# Walking a minibinder across the surface of dihydrofolate reductase

The target is a bacterial dihydrofolate reductase, the enzyme that reduces dihydrofolate to tetrahydrofolate. The binder is a 63-residue helical minibinder. Every pose and every verdict below is a structure-prediction model's opinion of the interface; none is a laboratory result.

Target sequence: MKAIVCADINWGIGKGTGMLFHIPADLKFFKEKTMGSTVIMGRTTFLSLPGQKALPGRKNIVLTRDENWSVENVTVCHGIDGLADIIENGENVFLMGGEAVYNELIDSCDEAYVTRVNADGKAEKFFPDLDRRAGWKLVERSAAQESNGYVFTFDRYVKK

Starting design: RLFLPSPEQQELFDELYGKFEAFYEKYGDDYTDEDIKKAAEKLSKKTGVPAEELVELLYLFLI

Predicted structure:
Amino acid sequence: MKAIVCADINWGIGKGTGMLFHIPADLKFFKEKTMGSTVIMGRTTFLSLPGQKALPGRKNIVLTRDENWSVENVTVCHGIDGLADIIENGENVFLMGGEAVYNELIDSCDEAYVTRVNADGKAEKFFPDLDRRAGWKLVERSAAQESNGYVFTFDRYVKK
Amino acid sequence: RLFLPSPEQQELFDELYGKFEAFYEKYGDDYTDEDIKKAAEKLSKKTGVPAEELVELLYLFLI
């Protein structure tokens, strides 16, 4: 399973109900990487999607404890046990957040695509610090790019 | 990861959601960056919203 995230200099991913940064290049990268794949997210991340609808062209899985929650074109899982086969035997599977879901499942990932923004977004929600997490290594970093006043790189981490 | 715009942009995003849907109905996934820019510029003239902000919201809608 792969993680995909946009994180600030402090591994921040969000503040309140919103994203920290509007970076069109990162949104395009997210779509390109995840199109035709399976995506796993928490309910809060799903409700943050445009129109509160499943992402087109992807198998959408929402992990929630709410047994009465359902949405058209979404597979709902109520525990990690329902994800084991998808994680082990599925084609390209992306973990797309939020904070609780990243924390719970990061060690089930073998790779992470991290858009690293060289700014402090004063976040309230965080992705695990892969520079300090045992077994994780930075293996690729793009040339620095600038978009909408933000400097960032596309980083790739792998777990050994 | 969250995809909602800032609270200030949320009201604008909701107001323009139908315009963004019309863009997707026309182009599907075959749009170019130039198509985005032209659509944002046209909508900017009608709404008075800066075209750069509309580019951001349209890319957000299209994920």

The starting binder touches the target with both ends of its chain. Its opening loop lies along the target: R1 forms a salt bridge with D26, L2 and L4 pack on T17 and S48, and F3 reaches L27, F30, L49 and M96. Helix 1 brings Q9 to H22 and F13 to P50. Around helix 2, the binder's D29 and D33 pair with the target's K31 and K28. Helix 3 and the tail after it add E56 at H22 and N148, Y59 at P24 and K28, L60 at L27, and I63 at L27, P50 and L55.

Each trial changes one or more residues of the reference, the best design so far. When replacements arrive together, their effects cannot be separated.

## 1. Q9M/E56H/I63L

This trial joins Q9M on helix 1, E56H on helix 3 and I63L in the tail. Together they are predicted to be harmless, and the reference stays unchanged. M9 still packs on H22 but loses the hydrogen bond that Q9 made there. H56 gives up N148 and spreads over M19, H22, I23, P24 and L27. L63 trades P50 for F30. These gains and losses may roughly cancel.

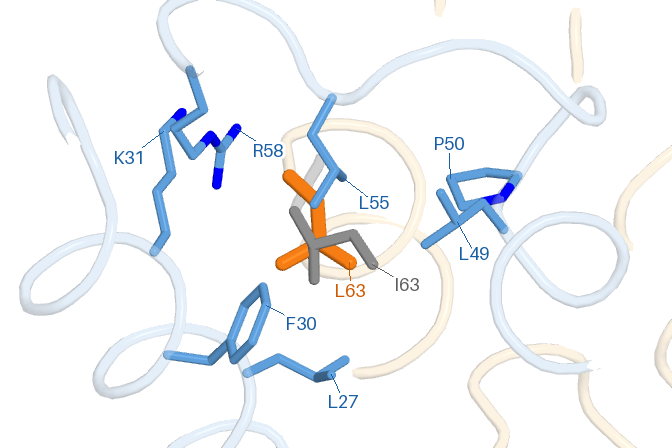
I63L in the tail, with the old side chain in gray, the new one in orange and target residues in blue, including L27, F30, P50 and L55. These views use one predicted model apiece and draw its polar contacts as dashes; some don't hold up in repeat predictions, and the text doesn't count them.

## 2. E52Y

E52Y, on helix 3, is predicted to be tolerated, with no real change, so the reference stands. Neither E52 nor Y52 has a steady contact with the target. The position probably faces away from the interface, where even a large change of side chain matters little.

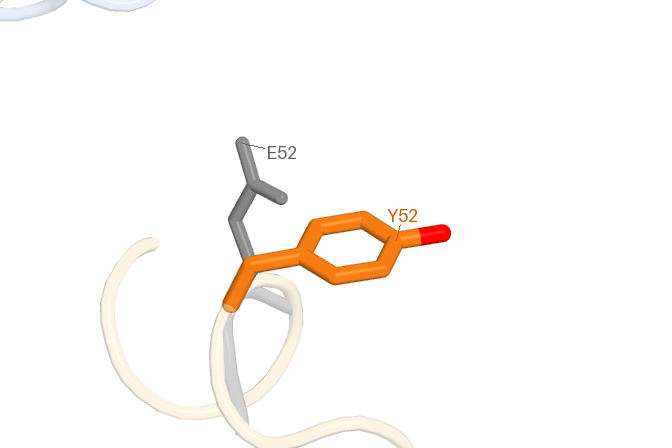
E52Y, with the old binder laid onto the new pose and no target residue close enough to be drawn.

## 3. I63F

I63F swaps a branched aliphatic side chain in the tail for an aromatic ring. The modelled interaction gets much weaker, and the reference keeps I63. F63 still packs on L27 and L55 and adds F30 and K31, but it loses P50, and the salt bridge between the binder's D29 and the target's K31 disappears. The bulkier ring may fit poorly here, although the contacts alone don't account for so large a drop.

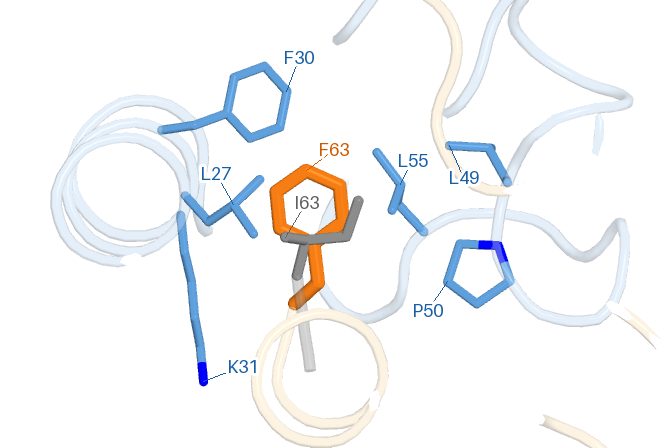
I63F beside target residues including L27, F30, K31, P50 and L55.

## 4. L2P/Y59P/F61Y

Here L2P alters the opening loop, while Y59P and F61Y alter helix 3. Predicted binding is weaker, and none of the three is carried forward. P2 exchanges S48 for M19, P59 keeps P24 but loses K28, and Y61 has no steady contact. The binder's D33 also leaves K28 for S147. Proline commonly disrupts helices, so Y59P is a plausible contributor, though nothing here isolates it.

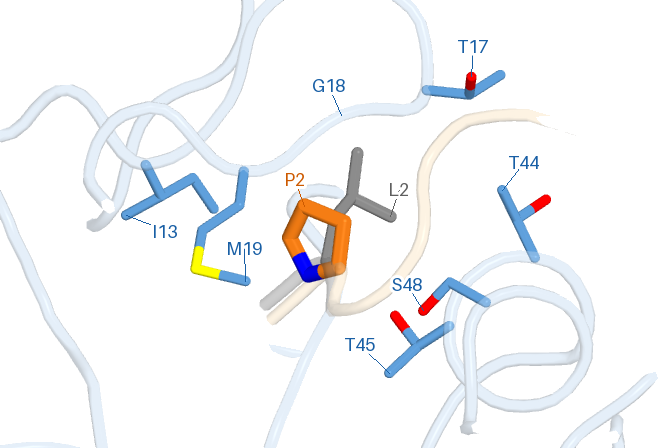
L2P in the opening loop, near target residues including T17, G18, M19 and S48.

## 5. Q9Y/E21K/D33L

Q9Y and E21K sit on helix 1, and D33L on helix 2. The set is predicted to be damaging, and the reference is kept. Y9 loses Q9's hydrogen bond and packing at H22. E21 hardly met the target before, and K21 does not meet it now. L33 cannot replace the salt bridge between D33 and the target's K28, since leucine carries no charge; that loss may be part of the cost.

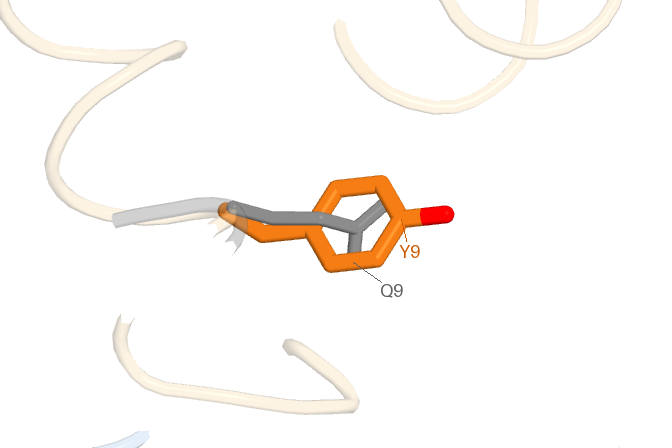
Q9Y, with the old binder laid onto the new pose and no target residue close enough to be drawn.

## 6. P5M/F13H/I63F

This trial places I63F alongside P5M in the opening loop and F13H on helix 1. The combination is predicted to be harmful, and the reference remains as it was. M5 gains a backbone hydrogen bond to S48 and packs on P50, and H13 keeps F13's contact with P50. F63, however, again loses P50, and contacts by R1, L2 and F3 thin out. The new contacts evidently do not compensate.

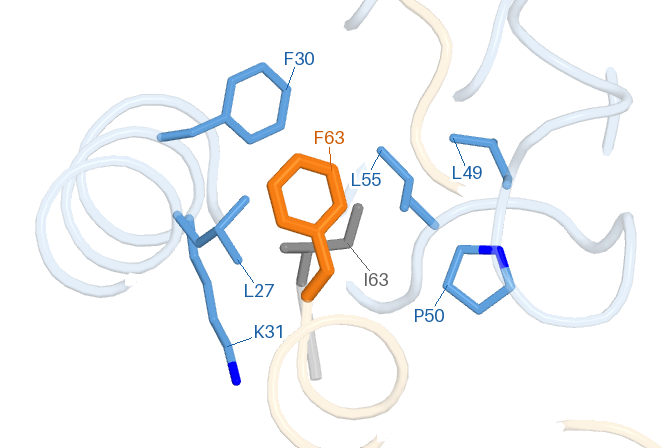
I63F beside target residues including L27, F30, P50 and L55.

## 7. L60Y

L60Y, on helix 3, replaces an aliphatic side chain with an aromatic one bearing a hydroxyl. It is predicted to be helpful, and Y60 joins the reference. L60 packed only on L27. Y60 leaves that residue, packs on L49 and P50, and its side chain hydrogen-bonds to the backbone of S48 and L49. Tyrosine's mix of aromatic surface and polar hydroxyl probably suits this patch.

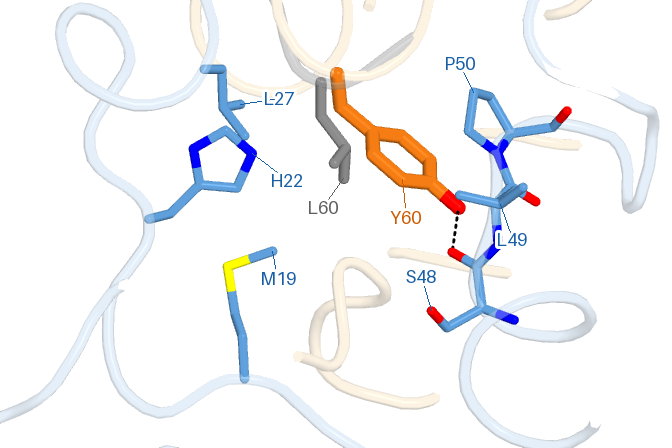
L60Y on helix 3, near target residues including L27, S48, L49 and P50.

## 8. R1I/L4F/F13L

Two replacements, R1I and L4F, fall in the opening loop, and F13L falls on helix 1. Predicted binding is weaker, and the reference keeps all three original residues. I1 loses the salt bridge with D26 and the backbone hydrogen bonds to T45, Y102 and M96. F4 packs on T17, L47 and S48 but loses its backbone bonds to M19 and S48. L13 no longer reaches P50. An uncharged isoleucine cannot pair with D26, which may explain part of the loss.

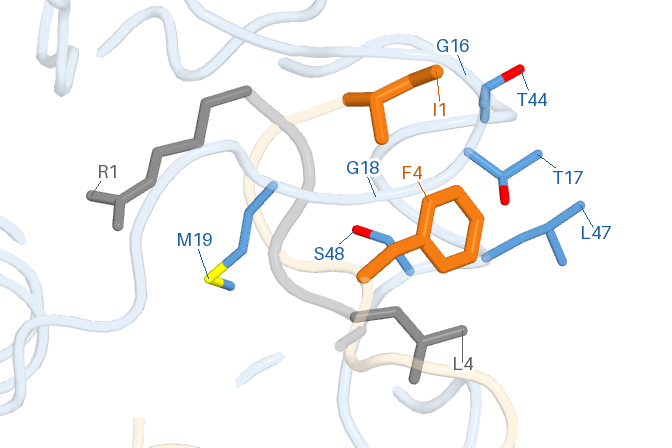
R1I and L4F, with the old binder laid onto the new pose, near target residues including T17, M19, L47 and S48.

## 9. F3Q/L4H/Y17E

F3Q and L4H alter the opening loop, and Y17E alters helix 1. The modelled interaction gets much weaker, and the reference is untouched. The model no longer places the binder with confidence, so the new contacts cannot be read. In the reference, F3 packs on L27, F30, T45, S48, L49 and M96. Putting polar glutamine there probably sacrifices nonpolar contact, but the other two replacements may share the blame.

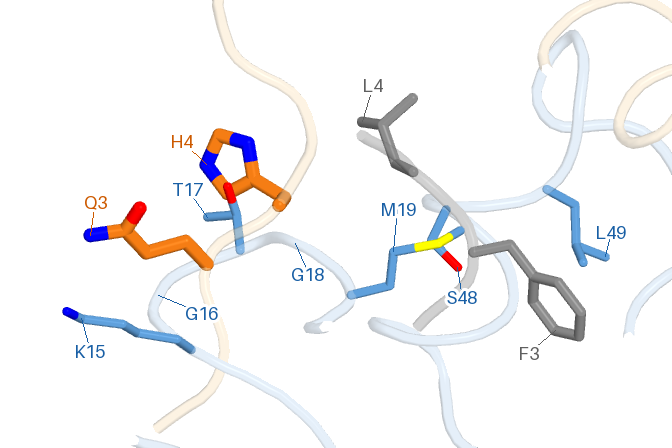
F3Q and L4H, with the variant laid onto the earlier design's pose, near target residues including T17, M19, S48 and L49.

## 10. R1Y/E52N/E56F

R1Y changes the first residue, while E52N and E56F change helix 3. The trio is predicted to be advantageous, and all three enter the reference. Y1 gives up R1's salt bridge but still hydrogen-bonds to D26, keeps the backbone bonds, and packs on I4, V5, C6, D26 and F30. F56 loses N148 and covers M19, H22, P24 and L27. N52 only grazes N148. The added aromatic surface at positions 1 and 56 is a likely source of the gain, but the two are not separated.

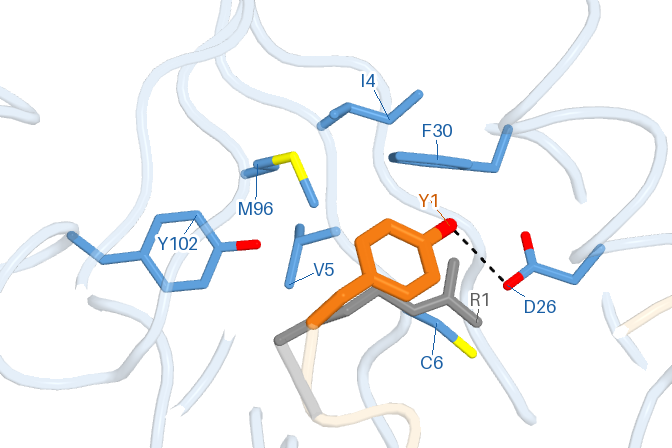
R1Y at the start of the binder, near target residues including I4, V5, D26 and F30.

## 11. D33N/F61W/L62M

D33N lies on helix 2, with F61W and L62M on helix 3. Together they are predicted to be severely damaging, and the reference stays put. N33 loses the salt bridge with the target's K28, W61 has no steady contact, and M62 retains the backbone hydrogen bond to K31. Asparagine lacks aspartate's negative charge, so the lost pairing may contribute, as it may have with D33L.

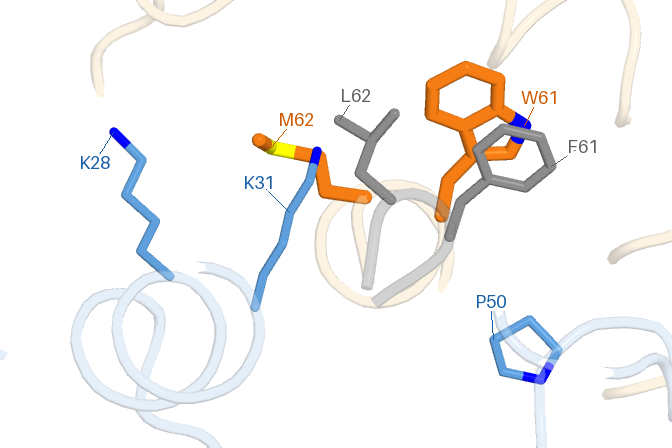
L62M and F61W on helix 3, near target residues K28, K31 and P50.

## 12. L4A/I63L

L4A shrinks a side chain in the opening loop, and I63L reshapes one in the tail. Predicted binding is stronger, and both replacements are carried forward. A4 still packs on T17 and S48, while its backbone hydrogen bond shifts from M19 to T17. L63 gains F30, loses L55, and keeps L27, P50 and the backbone bond to R58. The changes in contact are modest and do not fully explain the improvement.

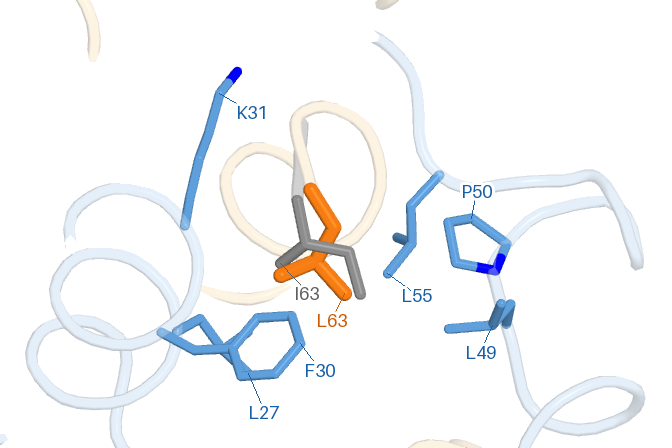
I63L in the tail, near target residues including L27, F30, P50 and L55.

## 13. F3L/Q9W/L62V

This trial combines F3L in the opening loop, Q9W on helix 1 and L62V on helix 3. The set is predicted to be harmless, leaving the reference as it was. L3 holds on to M19 and S48 but loses L27, F30, T45, L49 and M96. W9 packs on H22 instead of hydrogen-bonding to it, and V62 keeps the backbone bond to K31. Leucine remains nonpolar, which may help position 3 tolerate the smaller contact.

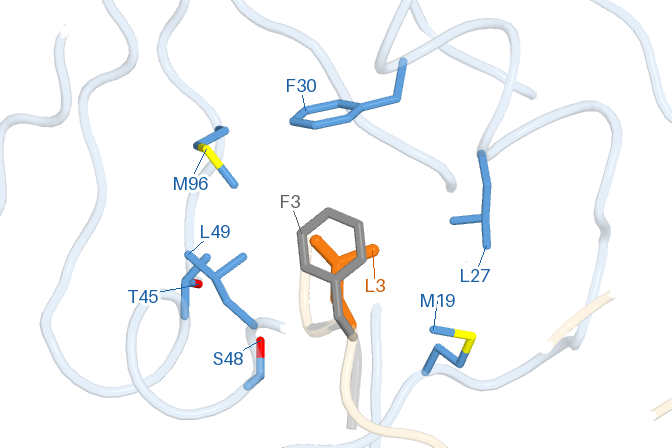
F3L in the opening loop, near target residues including M19, L27, F30, L49 and M96.

## 14. Y31F/Y59S/L62K

Y31F changes the loop before helix 2, while Y59S and L62K change helix 3. The modelled interaction gets much weaker, and none of these replacements is kept. F31 loses the hydrogen bond to the target's K31, and the nearby D29 salt bridge goes too. S59 keeps L27 but drops P24 and K28. K62 preserves its backbone bond. Serine's small side chain offers far less packing surface than tyrosine's, a probable part of the damage.

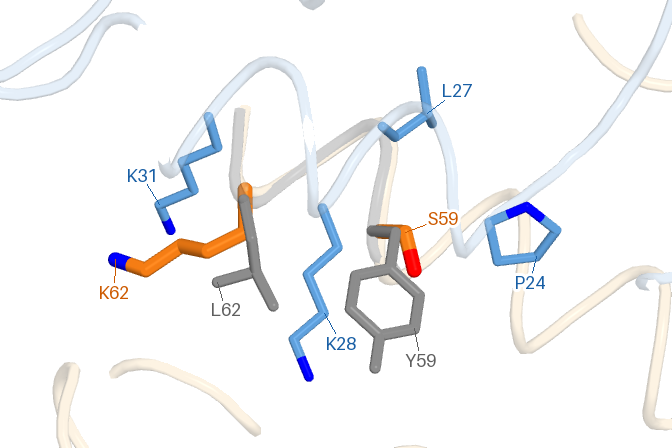
Y59S and L62K on helix 3, near target residues P24, L27, K28 and K31.

## 15. L2Q/F13I/Y31F

L2Q sits in the opening loop, F13I on helix 1 and Y31F in the loop before helix 2. Overall they are predicted to be tolerated, and the reference does not change. Q2 loses G14 but packs on T17, G18 and K125, and its side chain hydrogen-bonds to the backbone of G16. I13 lets go of P50, and F31 only brushes the target's K31. The polar contact made by Q2 may offset some of these losses.

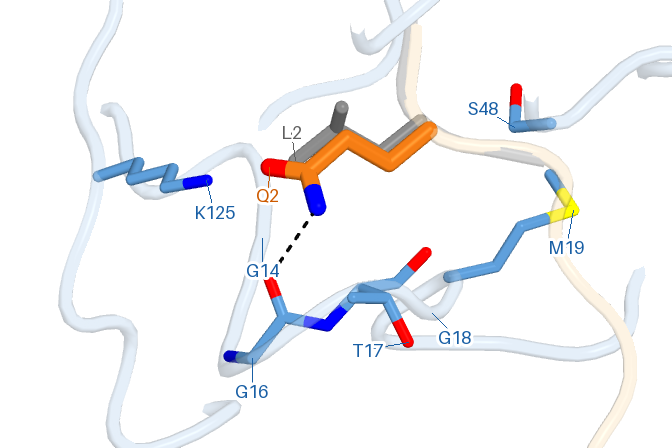
L2Q in the opening loop, near target residues including G16, T17, G18 and K125.

## 16. P5L/S6D/Q9M

P5L and S6D adjust the opening loop, and Q9M returns on helix 1. The combination is predicted to be helpful, and all three replacements join the reference. M9 packs on H22 where Q9 hydrogen-bonded to it; L5 and D6 make only light contact around the same residue. Elsewhere, Y60 loses its bond to the backbone of S48 but gains L27. More nonpolar surface near H22 may help, though no single replacement can claim the gain.

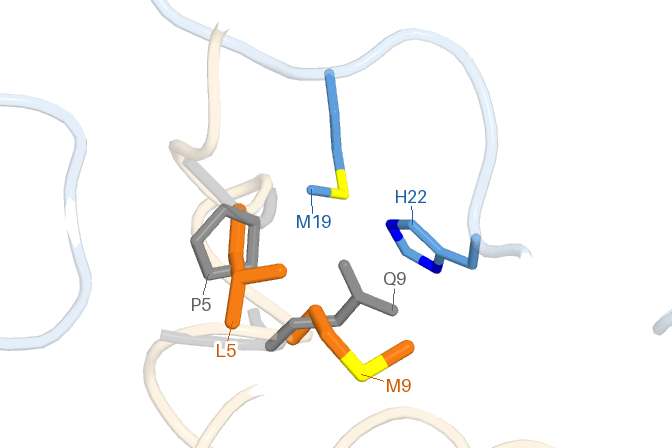
Q9M and P5L, near target residues M19 and H22.

## 17. Y1F/A4Y/L63A

Y1F and A4Y modify the opening loop, and L63A trims the tail. Predicted binding is much weaker, and the reference keeps Y1, A4 and L63. F1 still packs on I4, V5, D26 and F30 but, without a hydroxyl, loses the hydrogen bond to D26. Y4 gains contacts with G18, T44 and S48, while L2 loses G14, T17 and K125. A63 retains only the backbone bond to R58. Its small side chain probably gives up useful packing on L27, F30 and P50.

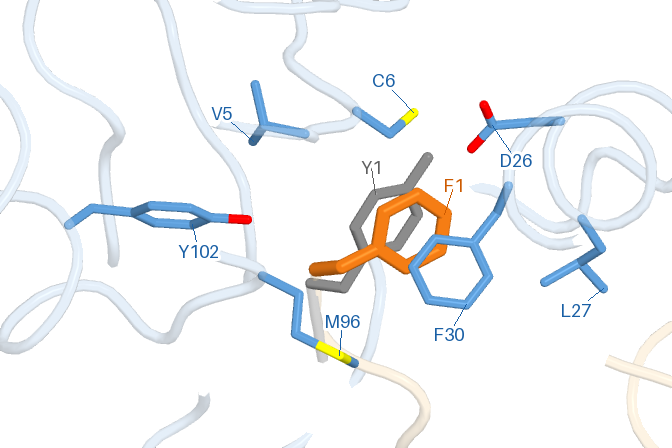
Y1F at the start of the binder, near target residues including V5, C6, D26 and F30.

## The final design

The overall best is the reference after P5L/S6D/Q9M. It differs from the start by R1Y, L4A, P5L, S6D, Q9M, E52N, E56F, L60Y and I63L, and its predicted binding is much stronger.

Final design: YLFALDPEMQELFDELYGKFEAFYEKYGDDYTDEDIKKAAEKLSKKTGVPANELVFLLYYFLL

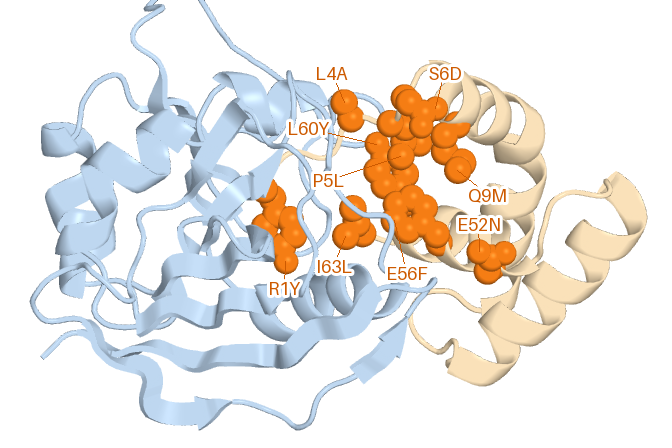
The whole final complex, with the target in pale blue, the binder in pale orange and the side chains that differ from the start as orange spheres.

## What this target wants from a binder

The predictions favor an opening loop that lies close along the target. Position 1 favors tyrosine, which joins packing on I4, V5 and F30 to a hydrogen bond with D26; isoleucine and phenylalanine appear only in weaker sets. Position 3 favors a nonpolar side chain: phenylalanine makes the broadest contact, leucine is tolerated in company, and glutamine belongs to a damaging set. At position 4, small alanine is the favored choice, while phenylalanine, histidine and tyrosine all occur in losing combinations.

Helix 3 favors aromatic residues at 56, 59 and 60, over the region from M19 and H22 to P24, L27 and P50. The evidence is cleanest for Y60, which was tested alone. At position 63, leucine and isoleucine both serve; phenylalanine is harmful even alone, and alanine loses the packing. Near H22, methionine at position 9 is a reasonable choice, though its own effect is unproven.

Keep an acid at position 33 to face the target's K28: both uncharged substitutes fall in weaker sets. Avoid proline or serine at 59. Position 52 looks permissive. Where replacements were tested together, these lessons remain provisional, and whether any of these designs truly binds is unknown.